# Reshaping a minibinder against the HPr phosphocarrier protein

Our target is an HPr family phosphocarrier protein from Pseudomonadota: MDTLKYLRTTSIVNRRGLHARAAAKLASLASGFKVCITVSANGVSAPANSIMSLMLLAAGPGDVIQFEGKGAEAERVIPLLVALVESGFEEDHEGVNRHGCEYH

We start from this 75-residue, four-helix minibinder: SNEEKEEIEEILELLKEILLSDDEENPELMKRLRERAKNRRARKKVMALVEEAGGNNPEEMIEKLSELIEEVAKQ

The site centers on a target helix that displays the hydrophobic side chains of Ile51, Met52, Met55 and Leu56. Neighboring target loops offer Val44, Ala46 and Ala58, along with the more polar Arg16 and His19.

Every structure and outcome here is computed from a predicted interface, and none is measured. We compare each mutant with the parent, the best design so far, and carry its mutations forward only if it does better.

## 1. V50Y and N56I

Binder Val50 rests on target Met52, while binder Asn56 hydrogen-bonds to the target backbone at Asn49 and Ile51. In the prediction, V50Y with N56I seems to hurt badly.

The tyrosine still meets target Met52, but the isoleucine finds no lasting partner. Extra bulk, lost hydrogen bonds or both may be responsible.

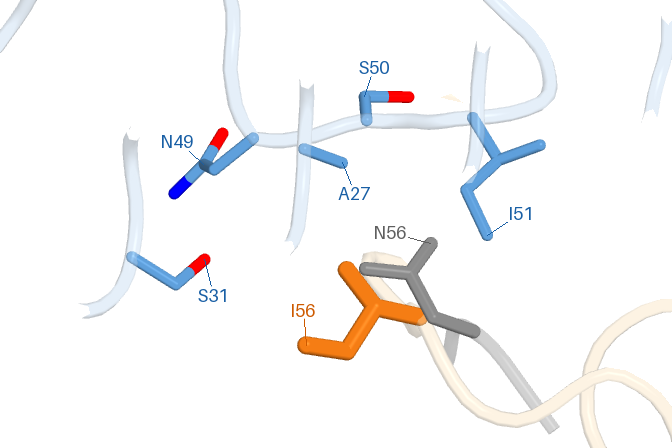
N56I, with the old side chain gray, the new one orange, and target residues including Asn49, Ser50 and Ile51 blue. Only one of the repeated predictions is pictured each time, with dashes for its possible hydrogen bonds; the description keeps to bonds found in a majority of the models.

## 2. R43A, V50A and N56K

We revisit those two positions and add binder Arg43, which lies against target Val44 and Leu56 and hydrogen-bonds to the latter's backbone. For R43A, V50A and N56K, the direction of predicted binding is steeply downward.

The binder shifts. Its Ala50 still reaches target Met52, but its Ala43 and Lys56 only graze the surface. Thinning several contacts at once may unseat it.

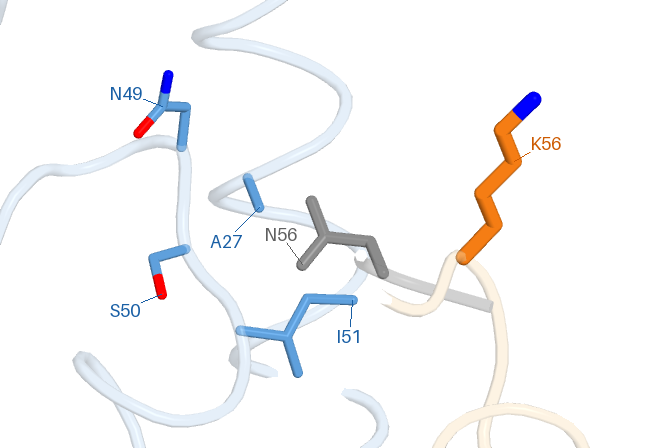
N56K beside target Asn49, Ser50 and Ile51.

## 3. M30L, V46M and M47I

Binder Met30 touches target His19, binder Val46 touches target Leu56, and binder Met47 spans target Val44, Ala46 and Leu56. When M30L, V46M and M47I are modeled, the complex is strongly destabilized.

Most partners remain, although binder Ile47 misses target Ala46 and binder Asp23 loses its backbone hydrogen bond to target Arg16. These small differences don't readily explain so large a drop.

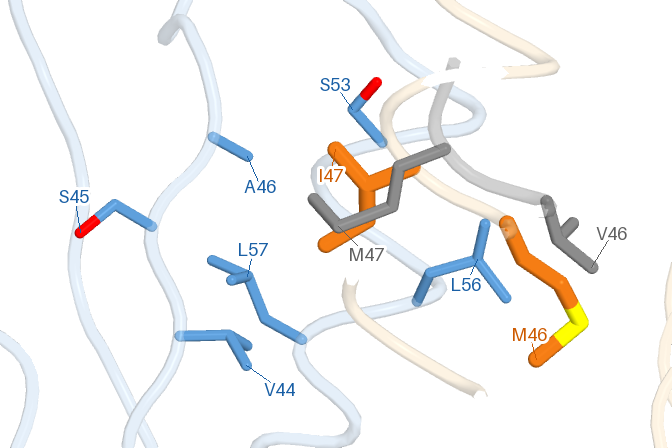
M47I and V46M near target Val44, Ala46 and Leu56.

## 4. R34K, N56K and M61Q

Binder Arg34 sits on target Ala58, binder Asn56 bonds to the target backbone, and binder Met61 covers target Ile51 and Met52. Together, R34K, N56K and M61Q seem to hurt predicted binding.

Binder Lys34 gains a salt bridge to target Asp63, but the other two new residues largely let go of target Ile51. That loss plausibly outweighs the new charge pair.

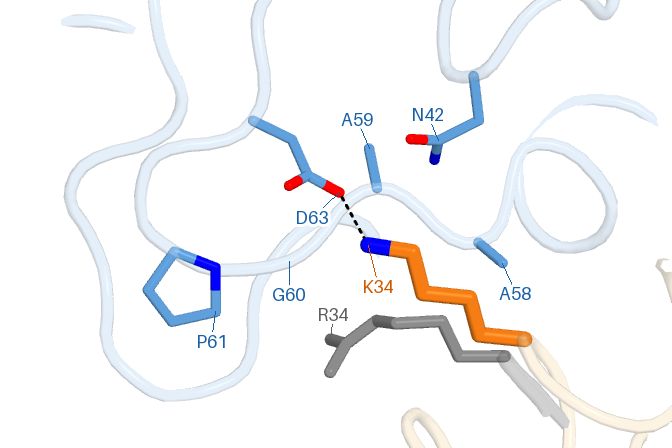
R34K with target Asn42, Ala58 and Asp63.

## 5. D22Y and V46A

Binder Asp22, in a loop, just brushes target Arg21, and binder Val46 leans on target Leu56. For D22Y with V46A, predicted binding shows no real movement, so we keep the parent.

The tyrosine lies against target Ala20 and Arg21, while the alanine nearly loses target Leu56. A gain may cancel a loss, or neither may matter much.

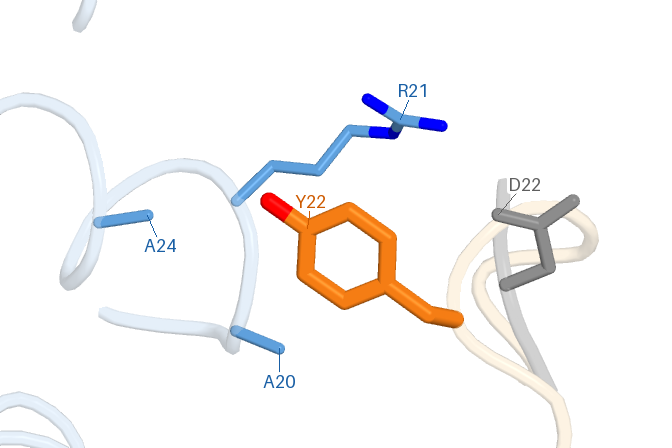
D22Y beside target Ala20, Arg21 and Ala24.

## 6. R34A, V50T and M61K

Binder Arg34 contacts target Ala58, while binder Val50 and Met61 share target Met52. When we model R34A, V50T and M61K, the complex is greatly destabilized.

The alanine scarcely reaches target Ala58, the threonine stays on target Met52, and the lysine keeps only target Ile51. Putting a hydroxyl and a charge beside this hydrophobic patch is probably costly, since both prefer water.

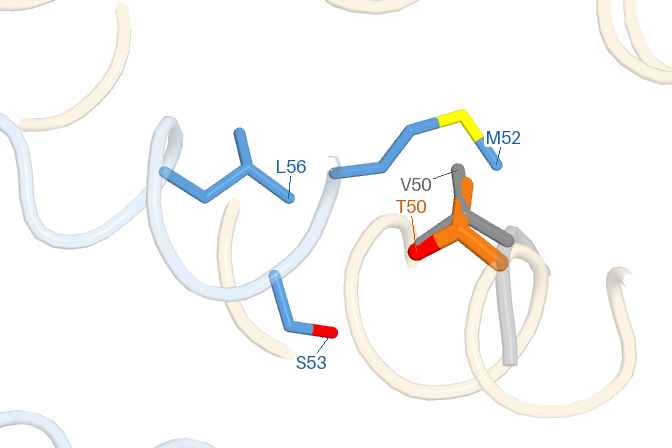
V50T with target Met52, Ser53 and Leu56.

## 7. E24D and N26Q

Glu24 and Asn26, in the binder's second helix, have no consistent contact with the target. The E24D and N26Q pair seems to help predicted binding, and this mutant becomes the parent.

Binder Gln26 now lies against target Arg16 and His19, while binder Asp24 skims that arginine. Elsewhere, binder Ile18 meets target Met55 and binder Arg34 pairs with target Asp63. Glutamine's extra methylene may supply the reach to this loop, though neither mutation is tested alone.

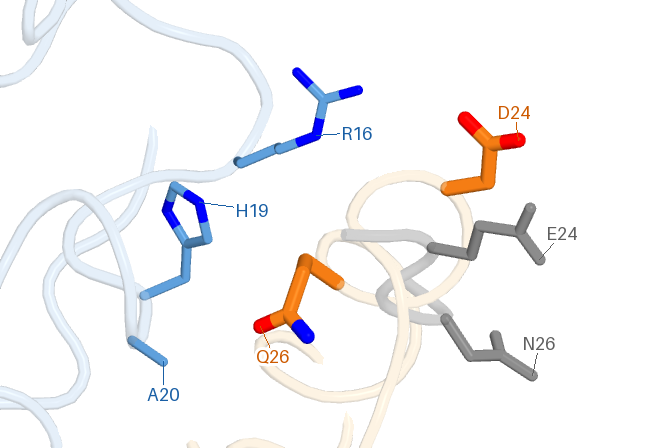
E24D and N26Q near target Arg16, His19 and Ala20.

## 8. L15F, R34F and E51D

Binder Leu15 covers target Met55 and Leu56, binder Arg34 pairs with target Asp63, and binder Glu51 grazes target Pro47 and Ser53. With L15F, R34F and E51D, predicted binding heads downward.

Binder Phe15 adds target Met52, binder Phe34 meets target Asn42 and Ala58, and binder Asp51 settles on target Pro47. The salt bridge is gone, however, and the added packing apparently fails to compensate.

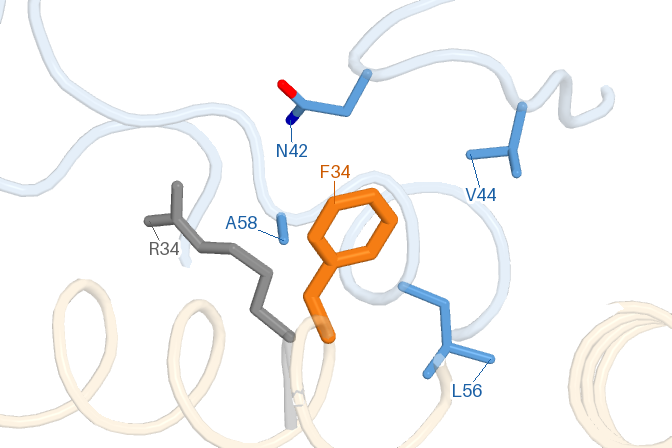
R34F near target Asn42 and Ala58, with the old binder laid onto the new pose.

## 9. R34K, A37I and R43A

Binder Arg34 engages target Ala58 and Asp63, and binder Ala37 hardly reaches target Ala58. Binder Arg43 hydrogen-bonds to the target backbone at Asn42 and Leu56. When R34K, A37I and R43A are modeled, the complex is stabilized, and all three pass into the new parent.

The lysine keeps the salt bridge and adds target Asn42, while binder Ile37 and Leu33 close onto target Leu56. That hydrophobic packing may more than repay the hydrogen bonds lost at binder positions 43 and 56.

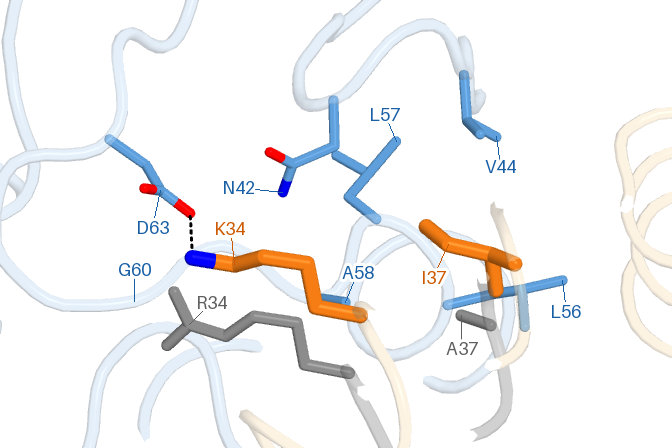
R34K and A37I with target Asn42, Leu56, Ala58 and Asp63.

## 10. L15W and K34S

Binder Leu15 rests on target Met55 and Leu56, and binder Lys34 engages target Asn42, Ala58 and Asp63. In the model, L15W with K34S seems to hurt severely.

The binder moves, its tryptophan trading target Met55 for Met52, and the short serine makes no salt bridge. An oversized ring and a missing charge could both contribute.

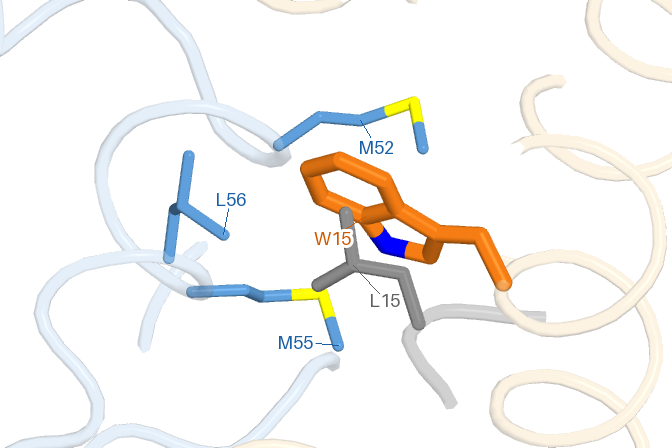
L15W with target Met52, Met55 and Leu56.

## 11. D23I and G55Y

Binder Asp23 makes a backbone hydrogen bond to target Arg16 and a salt bridge to target Arg21. Binder Gly55 skims target Ile51. For D23I and G55Y, the direction of predicted binding is downward.

The isoleucine touches target Arg16 and His19 but makes neither polar link, and the tyrosine adds only glancing contact. This arginine-rich edge probably prefers an acidic partner.

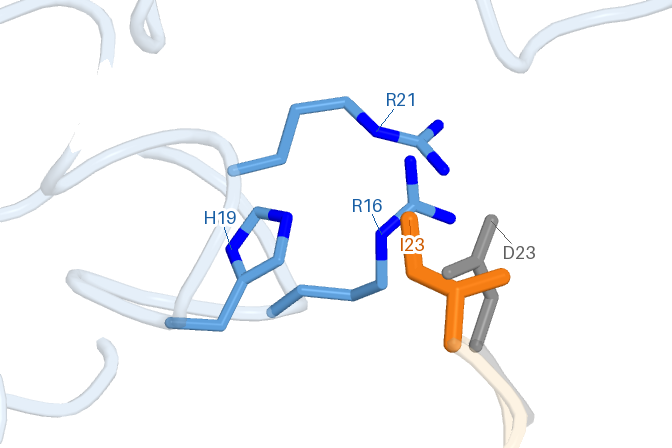
D23I among target Arg16, His19 and Arg21.

## 12. P27V and M47R

Binder Pro27 touches target Arg16, and binder Met47 lies across target Ala46, Ser53 and Leu56. When P27V and M47R are modeled, the complex is essentially unaffected, and the parent stays.

The valine keeps target Arg16, and the new arginine rests on target Val44 and Leu56. Its long aliphatic stem may stand in for methionine.

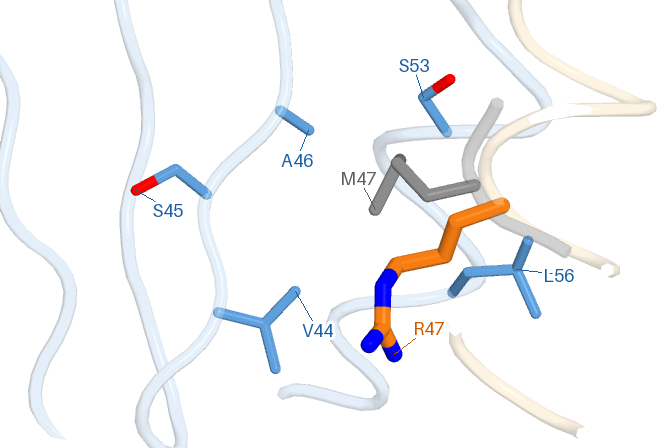
M47R near target Val44, Ala46, Ser53 and Leu56.

## 13. K34Y, R40M and N56V

Binder Lys34 pairs with target Asp63, binder Arg40 hydrogen-bonds to the backbone of target Asn42, and binder Asn56 now only brushes target Ile51. K34Y, R40M and N56V seem to hurt predicted binding a great deal.

The tyrosine contacts target Leu56 instead, the methionine has no stable partner, and the valine remains peripheral. Losing two polar links along one edge is the likely cost.

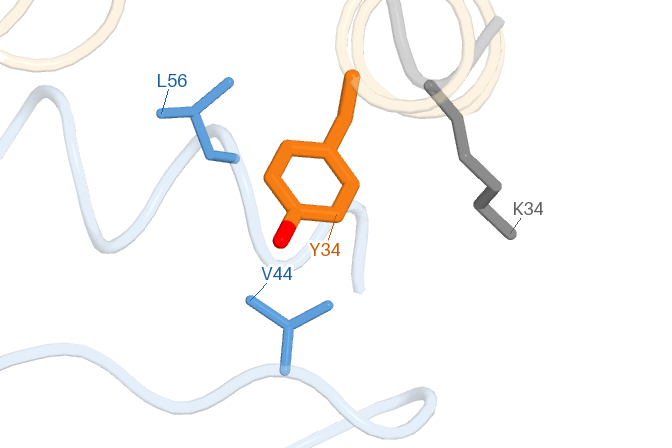
K34Y near target Val44 and Leu56, with the old binder laid onto the new pose.

## 14. L15I, L33F and L65P

Binder Leu15 covers target Met55 and Leu56, binder Leu33 meets target Leu56 and Ala58, and binder Leu65 touches target Met52. With L15I, L33F and L65P, predicted binding falls sharply.

The binder repositions. The isoleucine reaches only target Met52, the phenylalanine keeps only target Leu56, and the proline loses contact. Proline lacks the backbone hydrogen-bond donor a helix needs, so it may also distort the fourth helix.

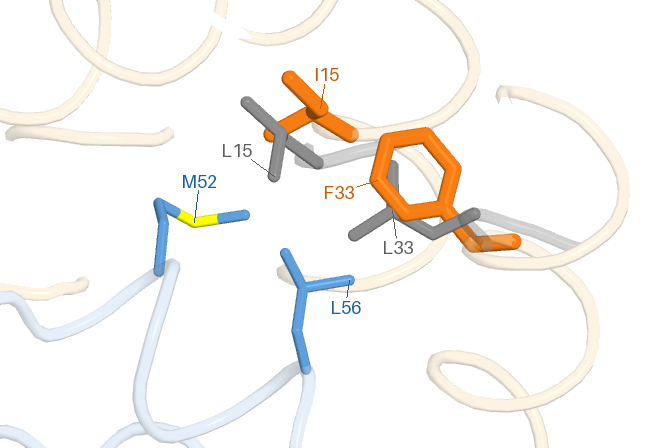
L33F and L15I with target Met52 and Leu56, the old binder laid onto the new pose.

## 15. L15R, P27L and M30F

Binder Leu15 sits on target Met55 and Leu56, binder Pro27 on target Arg16, and binder Met30 on target Leu18, His19 and Ala58. When we model L15R, P27L and M30F, the complex is severely destabilized.

The binder cannot be placed reliably, so we have no new contacts to read. A charge driven into the hydrophobic center is one plausible cause.

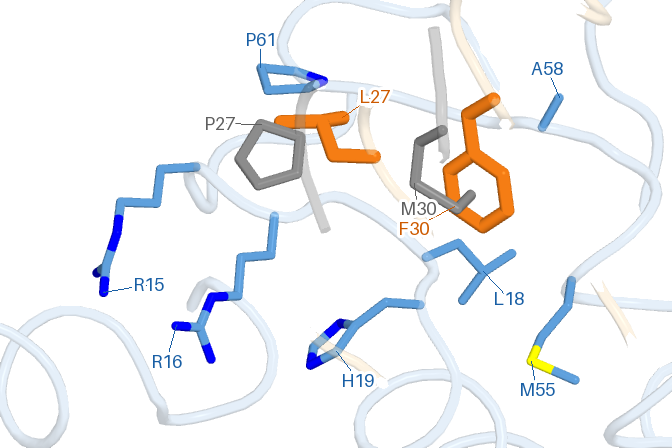
M30F and P27L near target Arg16, Leu18, His19 and Ala58.

## 16. K34D, M47W and E51W

Binder Lys34 pairs with target Asp63, binder Met47 spans target Ala46, Ser53 and Leu56, and binder Glu51 touches target Pro47. In the prediction, K34D, M47W and E51W seem to hurt.

Binder Trp47 spreads onto target Val44 and Leu57 as well, and binder Trp51 keeps target Pro47. But the salt bridge disappears, and the new aspartate may repel target Asp63, outweighing the broader packing.

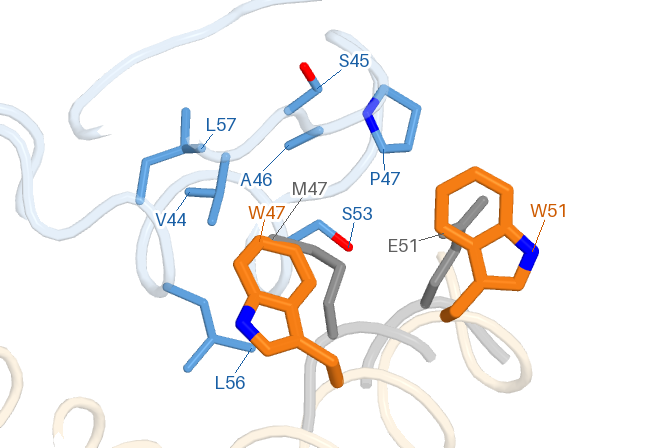
M47W and E51W with target Val44, Pro47, Leu56 and Leu57.

## 17. L15A, K34Y and V46L

Binder Leu15 and Val46 share target Leu56, with the former also on target Met55, and binder Lys34 pairs with target Asp63. For L15A, K34Y and V46L, the direction of computed binding is far downward.

No trustworthy arrangement of the complex emerges. We can only infer that alanine leaves the central patch poorly covered while tyrosine removes a useful charge.

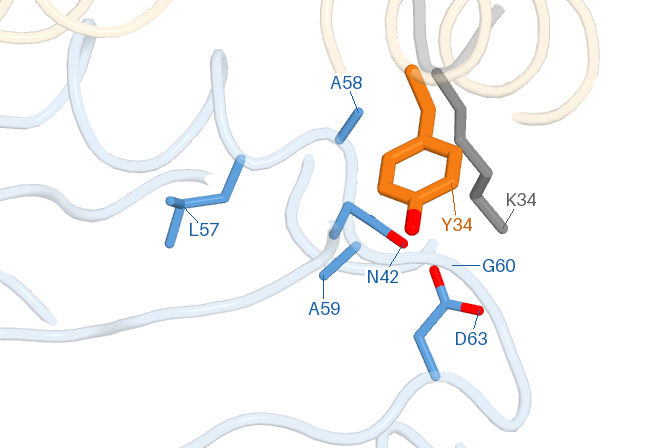
K34Y near target Asn42, Ala58 and Asp63, with the mutant laid onto the parent's pose.

## 18. L15A, K34H and L65R

Between them, binder Leu15 and Leu65 cover target Met52, Met55 and Leu56, while binder Lys34 holds target Asp63. When L15A, K34H and L65R are modeled, the complex is heavily destabilized.

Again the binder's placement is too uncertain to interpret. Shrinking one leucine and replacing another with a charge probably undermines the hydrophobic face, and mostly neutral histidine may substitute poorly for lysine.

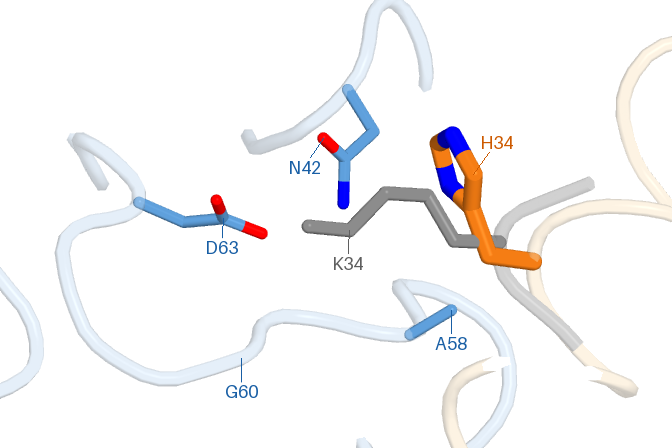
K34H beside target Asn42, Ala58, Gly60 and Asp63.

## 19. D23A, G54E and M61L

Binder Asp23 engages target Arg16 and Arg21, binder Gly54 grazes target Met52, and binder Met61 covers target Ile51 and Met52. D23A, G54E and M61L seem to hurt predicted binding badly.

The alanine still touches target Arg16 but loses the hydrogen bond and salt bridge. The glutamate finds no partner, and the leucine keeps methionine's contacts. The lost polar links may matter, as may the loss of a flexible loop glycine.

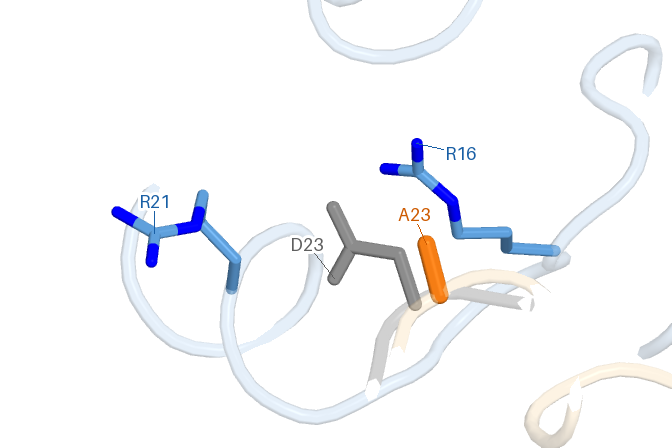
D23A with target Arg16 and Arg21.

## What this target wants

The best design overall is mutant 9, which carries E24D, N26Q, R34K, A37I and R43A and is predicted to bind far better than the start.

Its sequence is: SNEEKEEIEEILELLKEILLSDDDEQPELMKRLKERIKNRRAAKKVMALVEEAGGNNPEEMIEKLSELIEEVAKQ

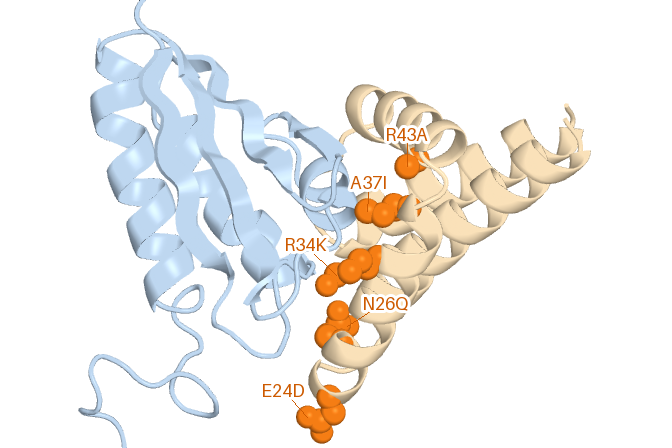
The whole final complex, with the target pale blue, the binder pale orange, and side chains that differ from the start as orange spheres.

Because every mutant combines mutations, the lessons for single positions are inferences. At the center, the predictions favor medium-sized hydrophobic side chains. Binder Leu15, Ile18, Leu19, Leu33 and Ile37 cover target Met55 and Leu56, while binder Val50, Met61 and Leu65 surround target Met52.

At the rim, they favor complementary charge and sufficient reach. Binder Asp23 and Asp24 pair with target Arg21 and Arg15, respectively, and binder Lys34 with target Asp63. Binder Gln26 and Met30 extend to target His19, and binder Arg40 bonds to the target backbone. Binder positions 22, 27, 46 and 47 appear to allow some variation, and the hydrogen bonds from binder positions 43 and 56 can be given up when packing improves elsewhere.

The predictions disfavor mutants that replace binder Leu15 or Val50, bring polar groups or proline to the patch around target Met52, or remove the negative charge at binder position 23 or the positive one at 34. Larger aromatic rings do not rescue such designs, even where they touch more of the target.